Researcher: A tryptophan lies exposed among the strands of this site on a DUF2808 domain-containing protein from Cyanophyceae, and the binder is a nanobody.

The target sequence is: MPPLLTAILLAGIAAPAHSYELQLKNPEFHYFNAQGSHEVTTNIPLCKGDSYGWLIQLENPPSQLTWREEFRPSGERYEKVTNGIAARWNNSSWSGPSITTVQTVAPDDGWLSYIRPINPNMSPGFYRIDVYVGESVAHFRIELLSCG

The starting nanobody is: QVQLVESGGGLVQAGDSLRLSCAASGRTSSIFLMAWFRQAPGKEREFVAAIFRHFNLPYYADSVRGRFTISKDNAKNTVNLRMNSLKSEDTAIYYCAAGVNRRYLDPQNEEWYDYWGQGTQVTVSS

A model of the two together, with the target as the first chain:
Amino acid sequence: MPPLLTAILLAGIAAPAHSYELQLKNPEFHYFNAQGSHEVTTNIPLCKGDSYGWLIQLENPPSQLTWREEFRPSGERYEKVTNGIAARWNNSSWSGPSITTVQTVAPDDGWLSYIRPINPNMSPGFYRIDVYVGESVAHFRIELLSCG
Amino acid sequence: QVQLVESGGGLVQAGDSLRLSCAASGRTSSIFLMAWFRQAPGKEREFVAAIFRHFNLPYYADSVRGRFTISKDNAKNTVNLRMNSLKSEDTAIYYCAAGVNRRYLDPQNEEWYDYWGQGTQVTVSS
Repeated sequence: MPPLLTAILLAGIAAPAHSYELQLKNPEFHYFNAQGSHEVTTNIPLCKGDSYGWLIQLENPPSQLTWREEFRPSGERYEKVTNGIAARWNNSSWSGPSITTVQTVAPDDGWLSYIRPINPNMSPGFYRIDVYVGESVAHFRIELLSCG
Repeated sequence: QVQLVESGGGLVQAGDSLRLSCAASGRTSSIFLMAWFRQAPGKEREFVAAIFRHFNLPYYADSVRGRFTISKDNAKNTVNLRMNSLKSEDTAIYYCAAGVNRRYLDPQNEEWYDYWGQGTQVTVSS
């Protein structure tokens, strides 16, 4: 084995001493009905008056940070061939816009959160919510369900 | 592990406003839900208002909706109840409560609250 391969492996193993990676912990997705009842879930009924959102804990949080949320339909085409049967969810490319939300906040005792009211005009289906905090990201897959 | 102290009670006249405060200390980072309950003489304790701490999401009993406002301070360890248009039937001992459970909460149900304050008296004279 050449000495250069050993040096490269050692350099590739060692993280820079001053490189901080903000660690996201305990990502949770929450649903609230209009009466105040609450559930940790990613299955969200599209009932007017209800609310939903996420809660993320930070390890070693800074005193202030900016997070960015990307909220989009799950545009991935699912095809699985089983005995000649193809299963499709969303069989065309999603071309609608994603929704970007950006906030600069002081974490609440190490927690970040965001909540939004139900928009009953959204289509039921699968959605992705990606929350970027510095170079870290939390991924949520949620399903919006018809009310009722 | 969490201590709650209410303040701001007193004697007021019908139609007046009053602000209650609840200061939390100890292991406050575990608090997910804070609430106010009240108990009038000879009656069972009843729900007044709650707030889901991290979401700043309030919830009110029907009897106080539109008159009372629950809010948290930016310090995150204090919850306030602003009471407007007070009526004699609002006379009660007001208790602050805090819950740490993040699953299947019903803010009106006392069983979801792990910590309780000693209460502060509010008396509304007609």

Modeller: Every judgement about binding here rests on a computed assessment of a predicted structure, with nothing measured. Numbering runs sequentially along each chain, without an antibody scheme.

Researcher: With the starting design as the baseline, what does D106N do? This CDR3 aspartate has no stable contact with the target.

Modeller: It is predicted to be tolerated, with no real gain, so the baseline stays. The asparagine grazes target S37, and binder R103 gains a backbone hydrogen bond with target V40. The charge probably matters little here.

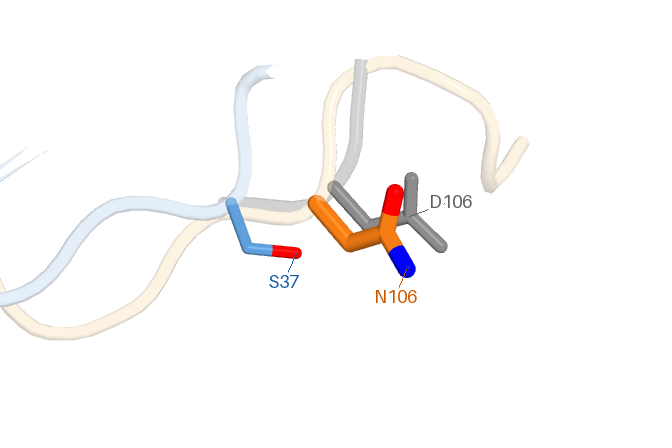
D106N near target S37, with the old side chain gray, the new one orange and target residues blue. The close-ups each come from a single predicted structure, whose polar contacts are dashed; some don't hold up in repeat predictions, and the text doesn't count them.

Researcher: In CDR2, F55 rests against target H30, F32, W54, S113, Y114 and I115. What about F55V?

Modeller: That swap is predicted to be damaging. Valine reaches only target L55 and I115, and contacts around target D108 and D109 rearrange. This baseline seems to depend on the larger side chain's reach.

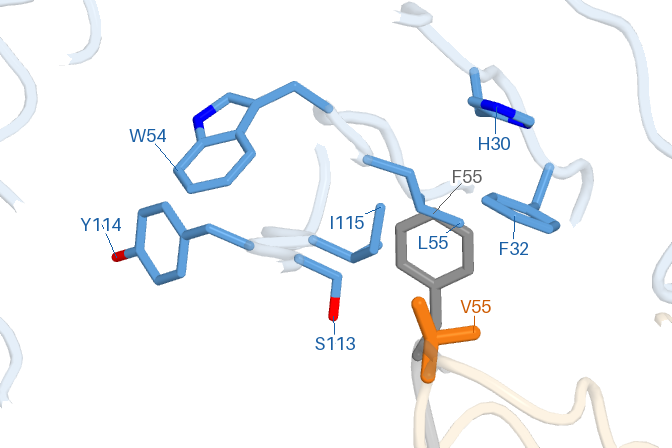
F55V with target H30, F32, W54, L55 and I115.

Researcher: And H54N? The histidine touches target L55 and W111, and hydrogen-bonds to D108 and, through its backbone, S113.

Modeller: The candidate is predicted to be tolerated, level with the baseline. Asparagine keeps the target L55 and S113 contacts, while binder T28 and S29 gain bonds to target D109 and W111 respectively, perhaps offsetting the losses.

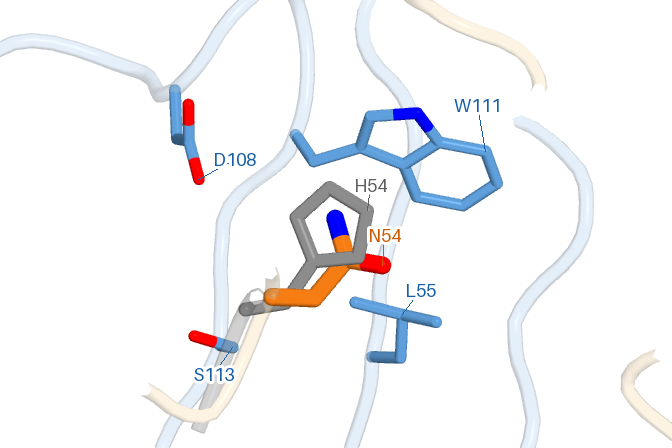
H54N with target L55, D108, W111 and S113.

Researcher: What if F55M replaces the ring lying across the patch around target F32 and I115?

Modeller: Methionine is predicted to be tolerated, though no improvement. It contacts target F32, L55 and I115, so a long, flexible hydrophobic chain can apparently stand in for the ring.

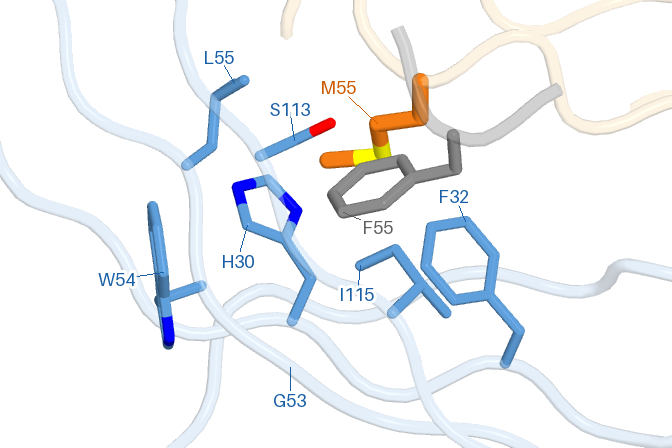
F55M with target F32, L55, I115 and their neighbours.

Researcher: The binder's own F32, in CDR1, leans on target H30 and H38. How does F32T fare?

Modeller: It is predicted to be tolerated, leaving the baseline in place. Threonine makes no lasting target contact, which suggests that the ring's contribution is dispensable.

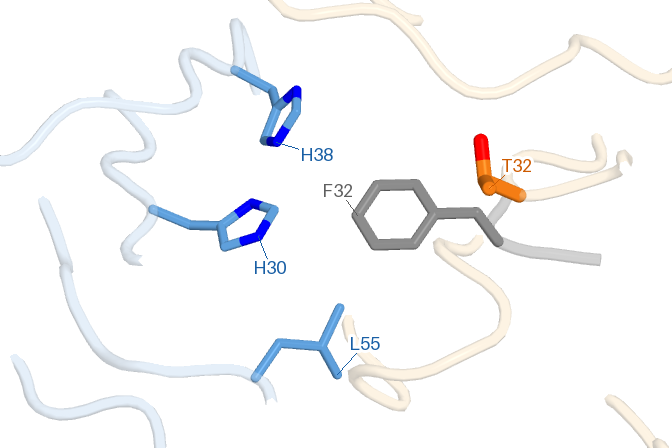
Binder F32T with target H30, H38 and L55.

Researcher: And F32Y, at that same spot against target H30 and H38?

Modeller: This one is predicted to be damaging. Tyrosine only brushes target H30, H38 and L55. Bonds to target D108 and D109 are lost, but threonine loses those too, so the likelier cause is an added hydroxyl that fits poorly.

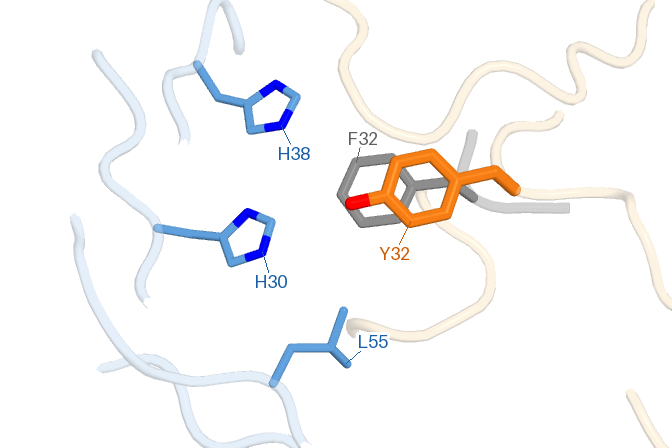
Binder F32Y with target H30, H38 and L55.

Researcher: L57 in CDR2 sits against target F32. What comes of L57W?

Modeller: The swap is predicted to be severely damaging. Tryptophan touches target F32, S51 and I115, while polar contacts around target D108 shift. Its bulk may push the loop out of position despite the wider contact.

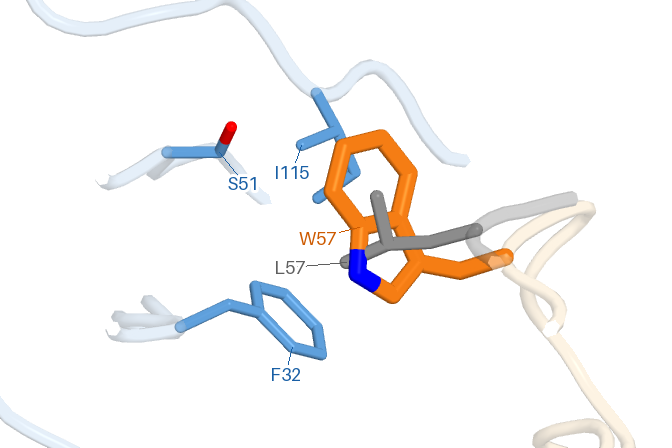
L57W with target F32, S51 and I115.

Researcher: What about F55S, where the phenylalanine covers target F32, W54, I115 and their neighbours?

Modeller: Serine is predicted to be severely damaging. No reliable bound arrangement emerges, so its contacts cannot be described. A small polar group presumably leaves this largely hydrophobic patch uncovered.

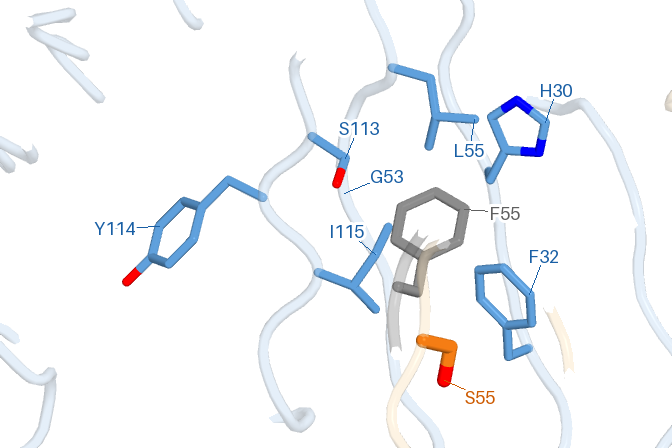
F55S with target H30, F32, L55, Y114 and I115.

Researcher: L105 in CDR3 pairs backbone to backbone with target H38. What does L105S do?

Modeller: It is predicted to be advantageous, and this candidate becomes the baseline. Serine keeps the pairing and adds hydrogen bonding to H38, including through its side chain. Binder R102 also bonds to H38, binder R103 pairs with target V40, and binder F52 reaches target G36. Some bonds to target D108 and D109 disappear, including that of binder H54. A small polar residue probably lets CDR3 settle closer along this strand.

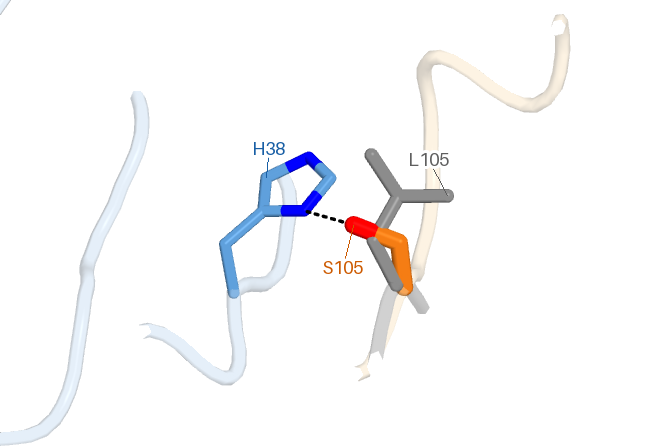
L105S with target H38.

Researcher: With S105 carried forward, binder Y59 in CDR2 lies against target Q35 and G36. How about Y59L?

Modeller: Leucine is predicted to be tolerated, without displacing the baseline. It touches the same residues, so this contact seems not to require an aromatic ring.

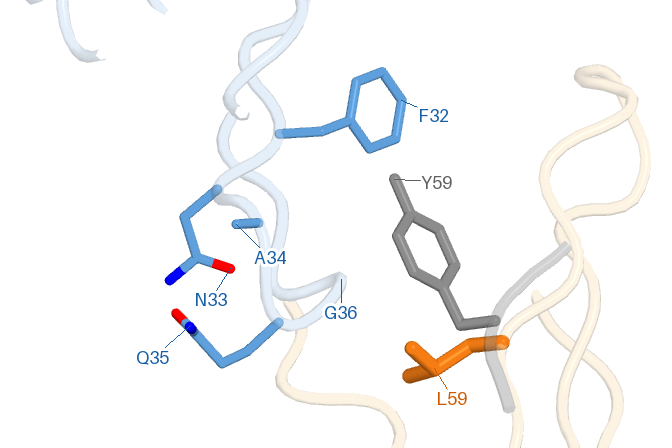
Y59L with target F32, A34, Q35 and G36.

Researcher: P107 in CDR3 also touches target G36. What happens with P107F?

Modeller: Little changes overall: the swap is predicted to be tolerated and is not kept. Phenylalanine contacts target G36 and S37 and forms a backbone bond with G36, but binder F52 and Y59 lose contacts in that area. The gains and losses may cancel.

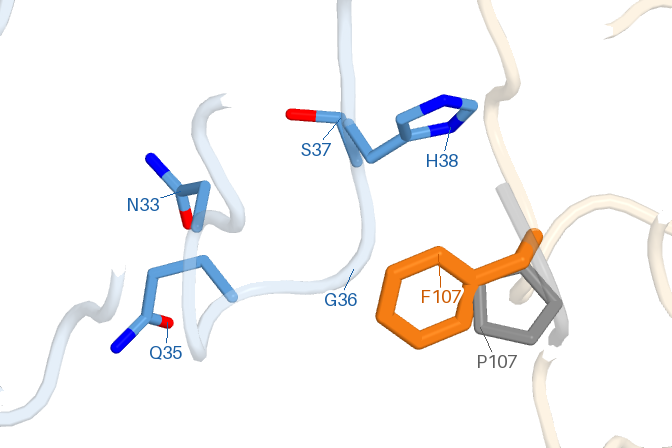
P107F with target Q35, G36, S37 and H38.

Researcher: How does F55V fare on this baseline, where the ring meets target H30, F32, L55, S113 and I115?

Modeller: Here it is predicted to be tolerated, though phenylalanine stays. Valine again reaches only target L55 and I115, so its own contacts do not explain the different outcome. Firmer anchoring through binder S105 may make the design less reliant on this patch.

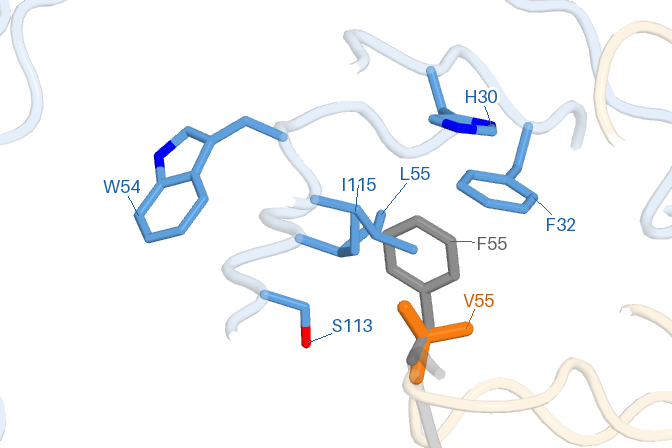
F55V with target H30, F32, L55, S113 and I115.

Researcher: Binder H54 now touches target L55 and W111, with its backbone bonded to S113. What about H54L?

Modeller: The candidate is predicted to be advantageous, so L54 joins S105 in the baseline. Leucine preserves those contacts, while binder F55 reaches target G53 and binder R102 reaches target W111. With the histidine's bond to target D108 already gone, a nonpolar side chain plausibly suits these hydrophobic neighbours better.

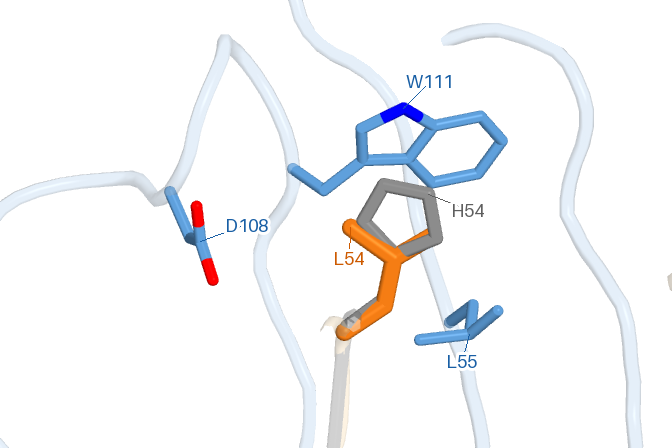
H54L with target L55, D108 and W111.

Researcher: Y104 in CDR3 rests on target E39. What does Y104R bring?

Modeller: Arginine is predicted to be advantageous and enters the baseline. It too rests on E39, with no salt bridge modelled, so the contacts leave the gain unexplained. General attraction between its positive charge and the glutamate is one possibility.

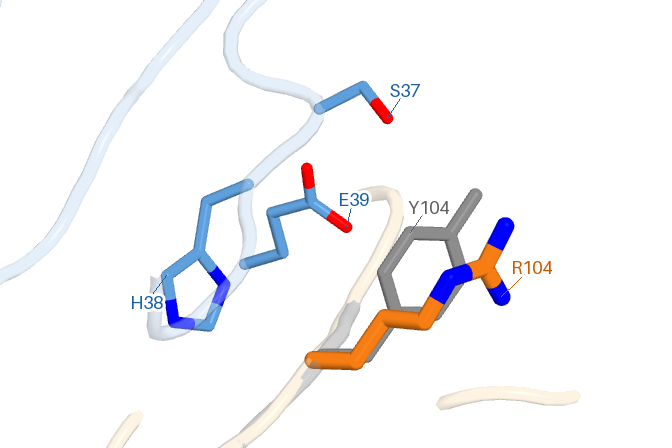
Y104R with target S37, H38 and E39.

Researcher: F52 in CDR2 spans target F32, G36 and H38. And F52L?

Modeller: That swap is predicted to be damaging, so F52 remains. Leucine retains only target F32, and binder Y59 loses its contact with that residue. The broad ring probably bridges this surface and supports its neighbour.

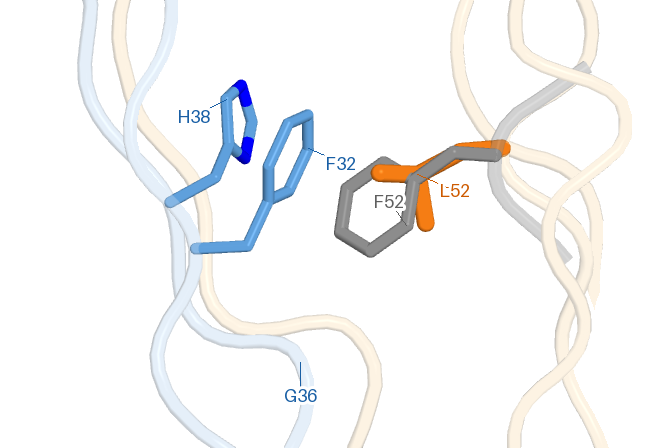
F52L with target F32, G36 and H38.

Researcher: Which design comes out best overall?

Modeller: The one combining L105S, H54L and Y104R. Together they are predicted to be strongly advantageous over the start, and the interface is modelled with confidence.

Its sequence is: QVQLVESGGGLVQAGDSLRLSCAASGRTSSIFLMAWFRQAPGKEREFVAAIFRLFNLPYYADSVRGRFTISKDNAKNTVNLRMNSLKSEDTAIYYCAAGVNRRRSDPQNEEWYDYWGQGTQVTVSS

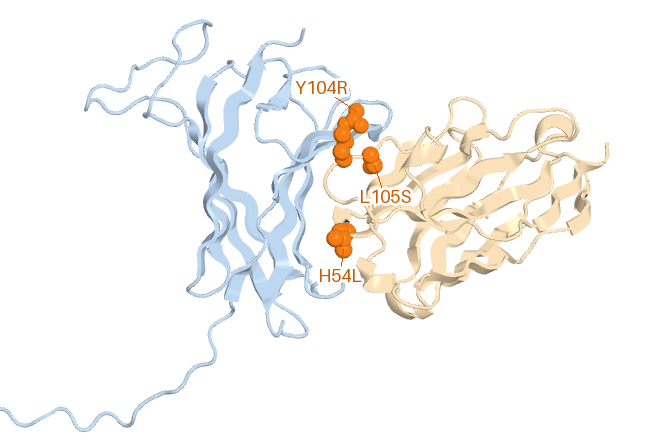
The final complex, with the target pale blue, the binder pale orange and the H54L, Y104R and L105S side chains as orange spheres.

Researcher: So what does this target want from a binder?

Modeller: The predictions favor a hydrophobic CDR2 beside a polar CDR3. In CDR2, that means an aromatic ring at 52 over target F32, G36 and H38, leucine at 54 against target L55 and W111, and a sizeable hydrophobic residue at 55, such as phenylalanine or methionine. Valine there is tolerated only with S105 present.

In CDR3, they favor backbone pairing with target H38 and V40, serine at 105 to hydrogen-bond with H38, and arginine at 104 beside target E39. Binder R102 and R53 form modelled salt bridges to target E28 and D109 respectively, though no swap tests them. Binder positions 59, 106 and 107 appear more forgiving.

The binder changes they disfavor are serine at 55, tryptophan at 57, tyrosine at 32 and leucine at 52.